The binder covers a patch near the N-terminus of its target, a seven-bladed beta-propeller lactonase from an unclassified Cupriavidus. The patch combines largely nonpolar strand residues with loops that carry nonpolar, polar and charged side chains. The binder, a helical miniprotein of 94 residues, meets it mainly with helices 1 and 3.

Target sequence: MPRAWTSNIKVGSATQAGTAIAISPDEQWIYVAGMSADAVTTLRGDLYIGFFADTPSGGIGPNAAVLSPNGAFLYTPNMGSGTVGVHALAAGSGLIVGTNAFAVGSAPTDIAMAPSGQFAYVANSGSNNISSLQIDATTGMPTTAPVNVAAGIGTQRLRVTPNGKFLYAPALNGSVYGYAINGTSGALTAVPGSPFPTGNGNVAIAIVEPRP

Starting binder: DEREREQLERILRGMAKVAKELVREVVDEKGLEDPEEIEELVDERFGELRRELIAEGIDPELAAKNINKFREIVLLYILYKVEKRKEEEAEEGS

This is the structural model for those sequences.
Amino acid sequence: MPRAWTSNIKVGSATQAGTAIAISPDEQWIYVAGMSADAVTTLRGDLYIGFFADTPSGGIGPNAAVLSPNGAFLYTPNMGSGTVGVHALAAGSGLIVGTNAFAVGSAPTDIAMAPSGQFAYVANSGSNNISSLQIDATTGMPTTAPVNVAAGIGTQRLRVTPNGKFLYAPALNGSVYGYAINGTSGALTAVPGSPFPTGNGNVAIAIVEPRP
Amino acid sequence: DEREREQLERILRGMAKVAKELVREVVDEKGLEDPEEIEELVDERFGELRRELIAEGIDPELAAKNINKFREIVLLYILYKVEKRKEEEAEEGS
């Protein structure tokens, strides 16, 4: 089975909208999209649910939750409104202290960030593209309007490689779209041979992530 | 309303107990790693809770609604903890 399990994982099923969680680096908090309508639910990391809090998601129908690399922001794509919520996390506590939002394409279902925190990429499953954005590390908000790059039909998930140089986006037909990330601008350029006909992406990963 | 709040509180306590037991059992005690086996156990234990709550007179729709969502969160959390343990074991073995 591919290693799809990270701090931002989602259980999808043919019968229901997905629930997604993100877990703070110190595991004190679990941030949940899909538990409460149009909200992010914050739970304690030990699953003690005698205390939890709901915060507006910044839109309608949040279905993913992803932490910024520095842990200062949580991002929640809102599939129903075509927005991404940007939730500022208090230093020390990790609780949500403010929420903004920005527009992207239709039916966003995932966001992936470059390890630097400078670039973000949003899968727009309804418009079959990826919004590419430069991010202000202080506010967590984009500095420019999204630049949309074509992707496969039903692209719902994104992965940025640990070295920040490549992005992969599986499509419904099992092919995987691969992009090189410009290290200065964050712009996406299709890699040679993309889309790849396999659904696991292992060929592309071996080419672009040399392991020690 | 007051009745709904009381029923919700009972549901939340039951769910928290089941979640704590599942995490201990799967992650700490048995070391289960197969996602299908884990999901089956999670489904079994929350199914038992649902039946217990209904037998106590809790509104079945209210119980099912809350349990279905929390079960998904617990499953995701357990799978995360299992993967983290796997990564730690791989680092120790390298």

Every structure and binding outcome described here is computed, not measured.

## Step 1: Ala16Glu and Leu75Tyr

Ala16Glu in helix 1 and Leu75Tyr in helix 3 together strengthen the modelled interaction, and this design becomes the current lead. Ala16 touches only the target's Ile49, whereas the longer glutamate also reaches Tyr48. Position 75 has no steady target contact before or after, and the binder's Lys69 loses its hydrogen bond to the backbone of target Gly34. The added reach may help, but neither mutation is tested alone.

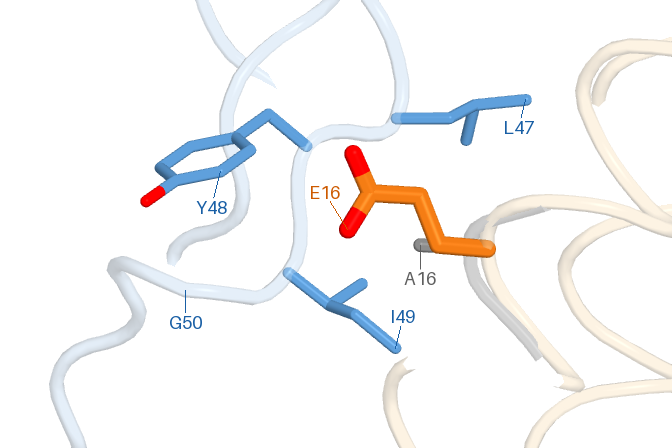
Ala16Glu near target Leu47, Tyr48, Ile49 and Gly50, with the old side chain gray, the new one orange and target residues blue. In every panel, a dashed line is a polar contact in that particular model; the description keeps to bonds found in a majority of the models.

## Step 2: Glu72Ser

With Glu72Ser in helix 3, the modelled interaction is about the same, so the lead stands. Serine still lies against the target's Thr19 but lacks glutamate's hydrogen bond to it. The binder shifts, gaining contacts with target Ala14 and Gln16 while its Leu79 leaves target Trp5. These changes may offset one another.

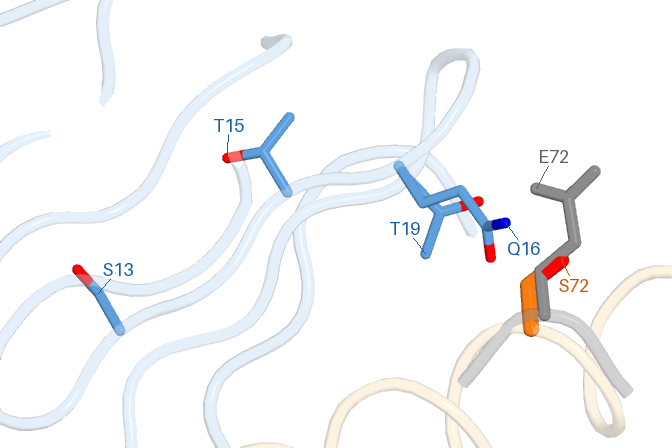
Glu72Ser with target Ser13, Thr15, Gln16 and Thr19.

## Step 3: Ala19Gly

Ala19Gly in helix 1 makes the modelled interaction stronger and is carried forward. Either residue only grazes the target's Leu47, but the binder repositions: its Lys20 now rests on Leu47 and its Tyr77 on target Gly45, while Leu79 leaves target Trp5. Glycine usually costs helix stability, yet removing the methyl group may let this helix settle better against the loop.

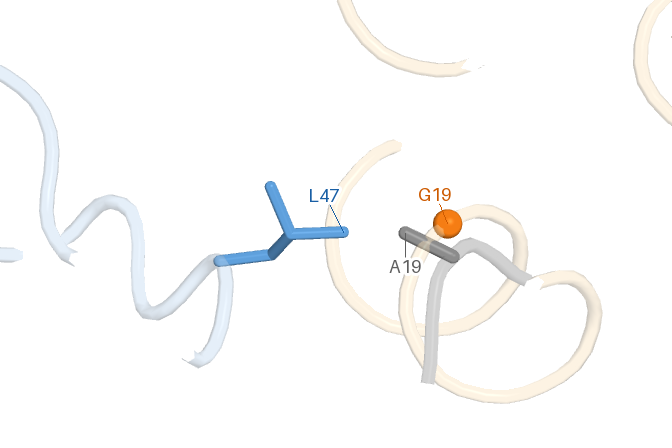
Ala19Gly beside target Leu47.

## Step 4: Tyr80Trp

The modelled interaction gets stronger with Tyr80Trp in helix 3, giving a new lead. Tyrosine lies against the target's Ile23 and Glu27 and hydrogen-bonds to the latter. Tryptophan gives up that bond but keeps the packing and extends it to target Trp5. Elsewhere, the binder's Glu16 gains a hydrogen bond to the backbone of target Ile49, and Tyr77 reaches target Ile21. The broader ring seems worth more here than the hydroxyl.

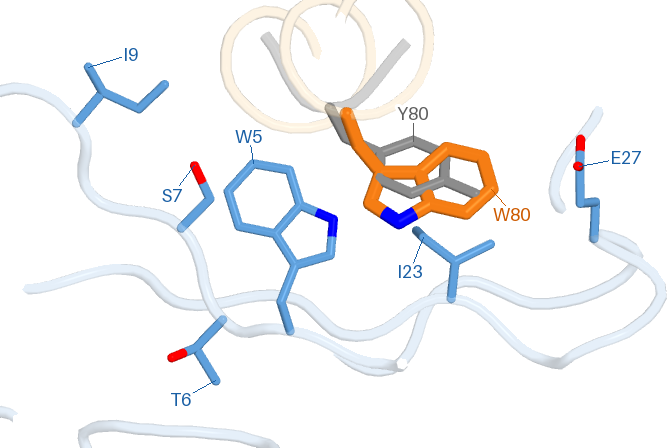
Tyr80Trp among target Trp5, Ile9, Ile23 and Glu27.

## Step 5: Gly19Ala

Gly19Ala weakens the modelled interaction, and the lead keeps glycine. The restored methyl group hardly meets the target's Leu47, yet the binder's Glu16 loses its hydrogen bond and Tyr77 loses target Ile21 and Gly45. This agrees with step 3 and suggests an indirect effect on how the helices sit.

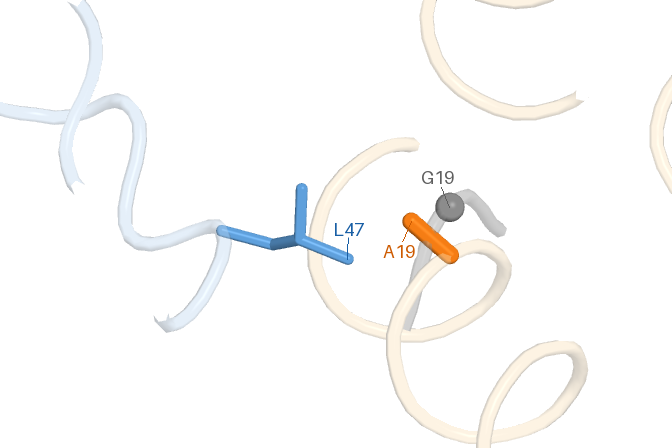
Gly19Ala next to target Leu47.

## Step 6: Phe70Val

After Phe70Val in helix 3, the modelled interaction is much weaker, and the mutation is dropped. Valine still touches the target's Ile49, but the binder's Glu16 hydrogen bond disappears, along with Tyr77's packing on target Ile21 and Gly45. A small, beta-branched side chain probably cannot fill the space the ring occupies.

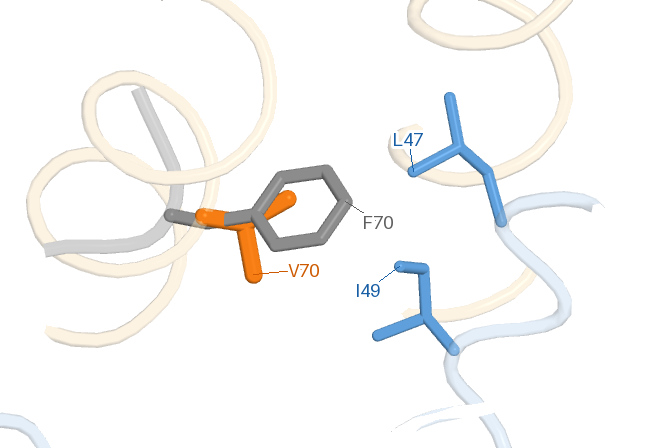
Phe70Val with target Leu47 and Ile49.

## Step 7: Glu72Lys and Ile73Trp

Combining Glu72Lys and Ile73Trp in helix 3 leaves the modelled interaction far weaker, so neither is kept. Glutamate contacts the target's Thr15 and hydrogen-bonds to Thr19, while lysine only brushes Thr19. Tryptophan retains isoleucine's partners, target Val32, Met35 and Leu43, and adds Ile30 and Leu47, but the binder's Tyr77 comes off target Gly45. Crowding, the charge reversal or both could be responsible.

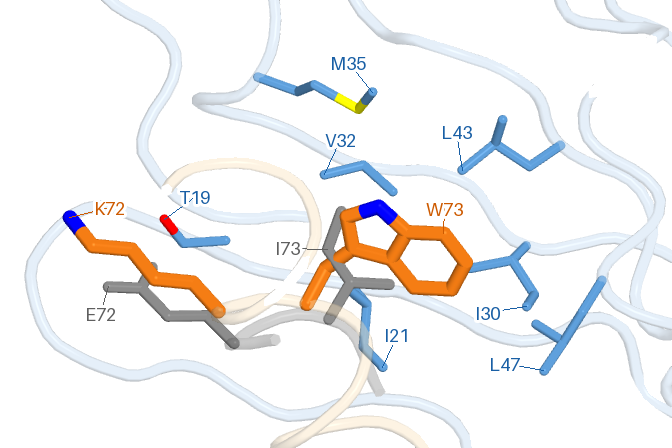
Ile73Trp and Glu72Lys with target Thr19, Ile30, Val32, Met35, Leu43 and Leu47.

## Step 8: Phe70Leu

Phe70Leu weakens the modelled interaction sharply and is set aside. Leucine maintains contact with the target's Ile49, and the only contact lost is the binder's Glu16 hydrogen bond, which hardly explains so large a drop. Together with valine, it suggests that the ring's size or flat shape matters beyond simple hydrophobicity.

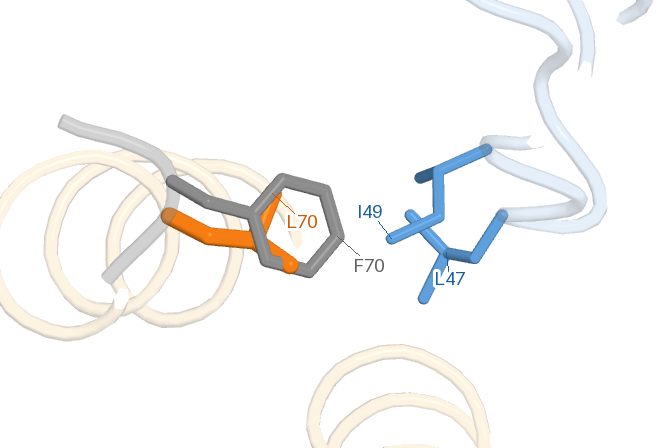
Phe70Leu near target Leu47 and Ile49.

## Step 9: Tyr77Glu

The modelled interaction becomes much weaker with Tyr77Glu in helix 3, and the lead is unchanged. Tyrosine lies among the target's Ile21, Ile23, Ile30 and Leu47, and both touches Gly45 and hydrogen-bonds to its backbone. With glutamate, the binder has no reliable predicted placement. Losing the ring and putting a charge in this nonpolar pocket are both likely to be costly.

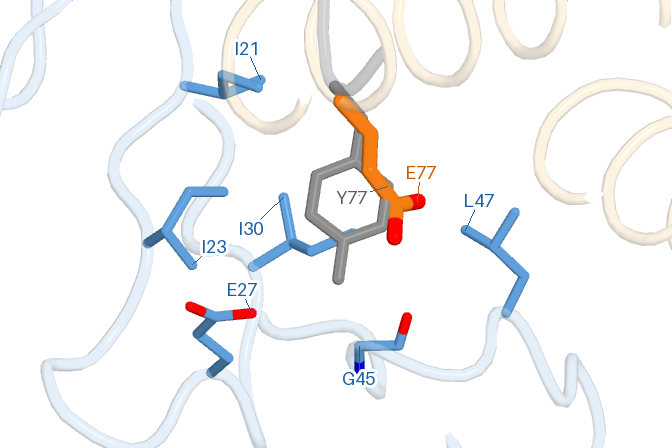
Tyr77Glu, laid onto the earlier design's pose, with target Ile21, Ile23, Ile30, Gly45 and Leu47.

## Step 10: Lys84Arg

Lys84Arg in helix 3 leaves the modelled interaction essentially unchanged, and lysine stays. Both side chains lie along the target's Glu27 and form a salt bridge with it, so either positive group appears to serve.

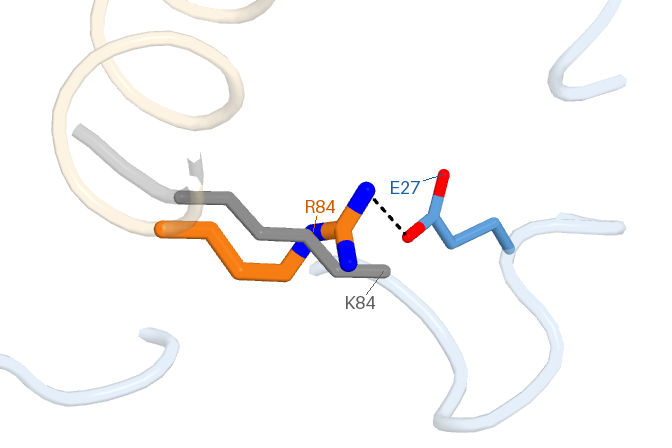
Lys84Arg beside target Glu27.

## Step 11: Leu76Phe and Tyr77Arg

With Leu76Phe and Tyr77Arg in helix 3, the modelled interaction is far weaker, and the pair is discarded. In the lead, Leu76 rests on the target's Thr19 and Ile21, next to the pocket holding Tyr77. The variant's position on the target is too uncertain to assign contacts. Replacing the tyrosine with a charged residue echoes step 9, though phenylalanine's share cannot be separated.

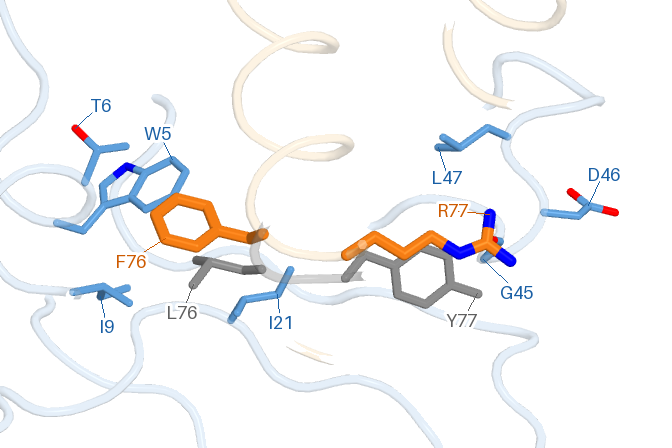
Tyr77Arg and Leu76Phe with target Trp5, Ile9, Ile21, Gly45 and Leu47.

## Step 12: Arg51Asp

Arg51Asp in helix 2 makes no clear difference to the modelled interaction and is not adopted. Neither residue holds a steady contact with the target, which may be why reversing the charge is tolerated. The binder does shift and lose its Glu16 hydrogen bond, so that bond alone seems not to decide outcomes.

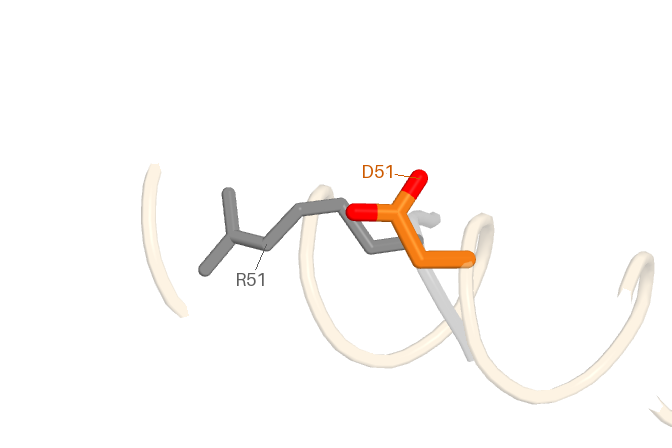
Arg51Asp, with no target residue close enough to be drawn.

## Step 13: Lys81Arg

The modelled interaction gets weaker with Lys81Arg in helix 3, so the lead retains lysine. Lysine forms a salt bridge with the target's Glu27, but arginine finds no steady partner. The binder moves, losing the Glu16 hydrogen bond and Tyr77's packing on target Ile21 and Gly45. Unlike position 84, this site seems sensitive to the shape of the positive side chain.

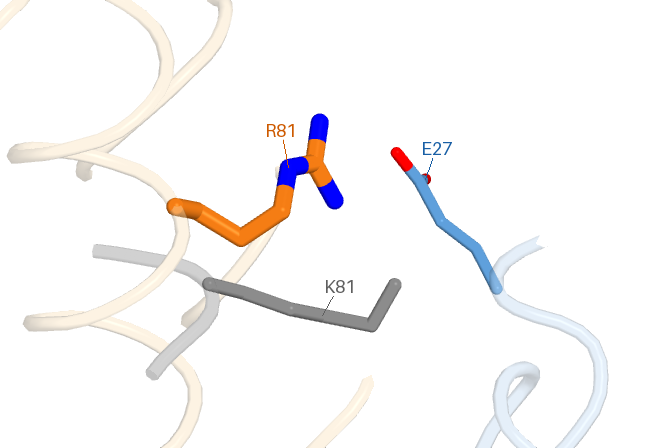
Lys81Arg near target Glu27.

## Step 14: Glu87Phe

Following Glu87Phe, late in helix 3, the modelled interaction holds level and the lead stays. Glutamate has no steady target contact in the lead, while phenylalanine lies against the target's Arg3 and Trp5. The new packing brings no evident benefit, perhaps because it sits at the exposed rim.

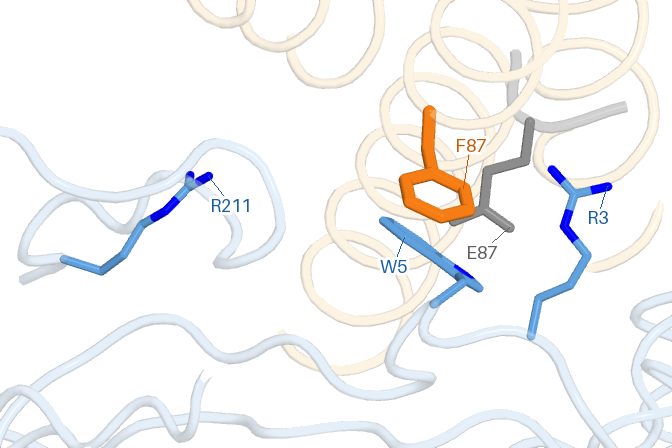
Glu87Phe with target Arg3, Trp5 and Arg211.

## Step 15: Tyr77Ile

Tyr77Ile gives a weaker modelled interaction and is not kept. Of tyrosine's partners, isoleucine reaches only the target's Ile30, and it cannot hydrogen-bond to Gly45. The binder's Glu72 also loses its packing on target Thr19. The drop is smaller than with glutamate, suggesting that nonpolar character helps, while filling the pocket takes a longer side chain.

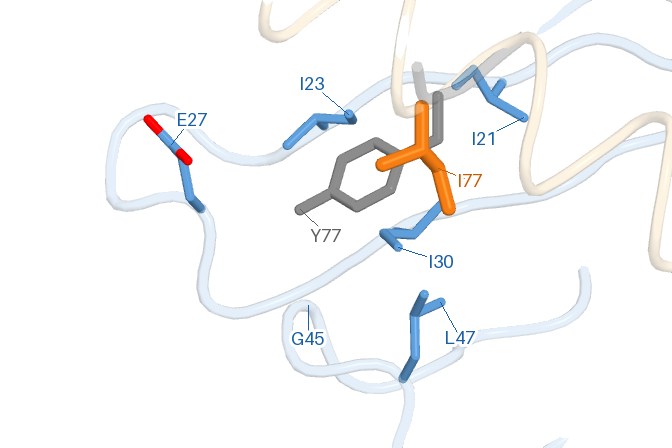
Tyr77Ile among target Ile21, Ile23, Ile30, Gly45 and Leu47.

## Step 16: Leu79Ile

The modelled interaction is much the same with Leu79Ile in helix 3, and leucine remains. Both isomers touch the target's Ile9, a contact that appears indifferent to where the side chain branches.

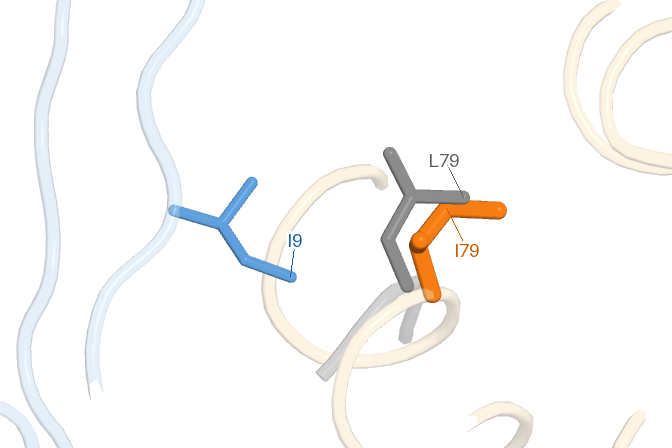
Leu79Ile beside target Ile9.

## Step 17: Leu76His

Leu76His greatly weakens the modelled interaction, leaving the lead in place. Leucine sits on the target's Thr19 and Ile21, whereas histidine only skims Ile21, and the binder's Glu72 loses its packing on Thr19 too. A polar, rigid ring is probably a poor match for this largely nonpolar spot.

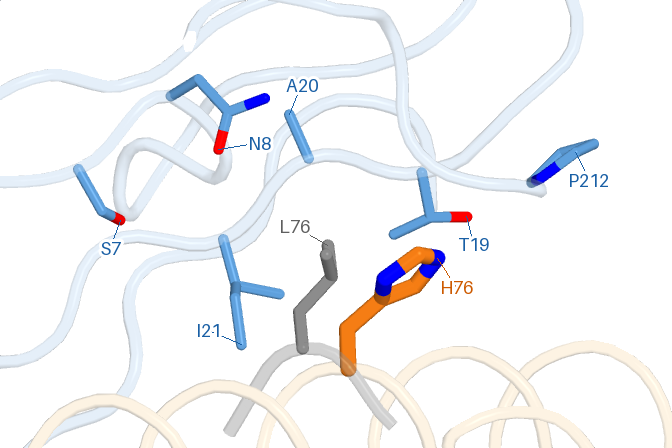
Leu76His with target Thr19, Ala20 and Ile21.

## Step 18: Glu16Asn and Ile73Val

Glu16Asn in helix 1 with Ile73Val in helix 3 makes the modelled interaction weaker, and neither is adopted. Asparagine keeps the target's Tyr48 but loses both packing and hydrogen bonding with Ile49. Valine keeps target Val32 but no longer reaches Met35 or Leu43. The binder's Lys20 and Tyr77 shed contacts as well. Both side chains are shorter, and either could account for the loss.

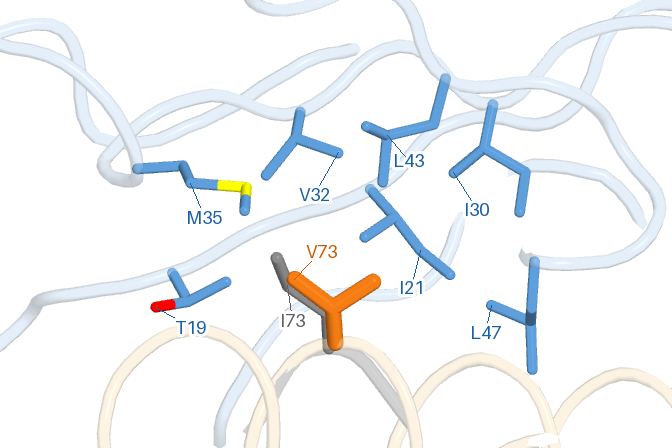
Ile73Val with target Val32, Met35 and Leu43.

## What this target wants

The best design is the lead from step 4, carrying Ala16Glu, Ala19Gly, Leu75Tyr and Tyr80Trp. Its modelled interaction is much stronger than the starting binder's, and its interface is predicted with confidence.

Final binder: DEREREQLERILRGMEKVGKELVREVVDEKGLEDPEEIEELVDERFGELRRELIAEGIDPELAAKNINKFREIVYLYILWKVEKRKEEEAEEGS

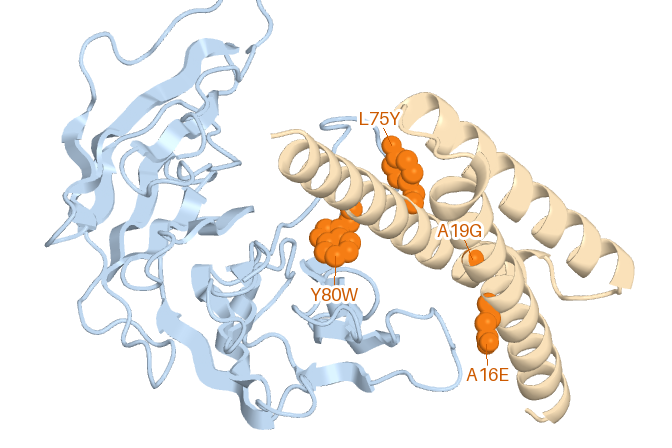
The whole final complex, with the target pale blue, the binder pale orange and the side chains that differ from the start as orange spheres.

The predictions favor a nonpolar face on binder helix 3, with aromatic rings at particular sites. Tyr77 fills the pocket around target Ile21, Ile23, Ile30 and Leu47 and bonds to the Gly45 backbone. Phe70 covers target Ile49, Leu76 rests on Thr19 and Ile21, and Trp80 spans Trp5, Ile23 and Glu27. Ile73 fits against target Val32, Met35 and Leu43, although its replacements are tested only in pairs.

Around this core, they favor glycine over alanine at binder position 19, lysine at 81, and lysine or arginine at 84, the last two positions pairing with target Glu27. The binder's Glu16 suits the loop holding target Tyr48 and Ile49, but its own contribution is not isolated. Binder positions 51, 79 and 87 tolerate the replacements tried, as does 72 with serine.

The changes predicted to be worth avoiding are a charge or a shorter side chain at binder position 77, a smaller aliphatic residue at 70, histidine at 76 and arginine at 81.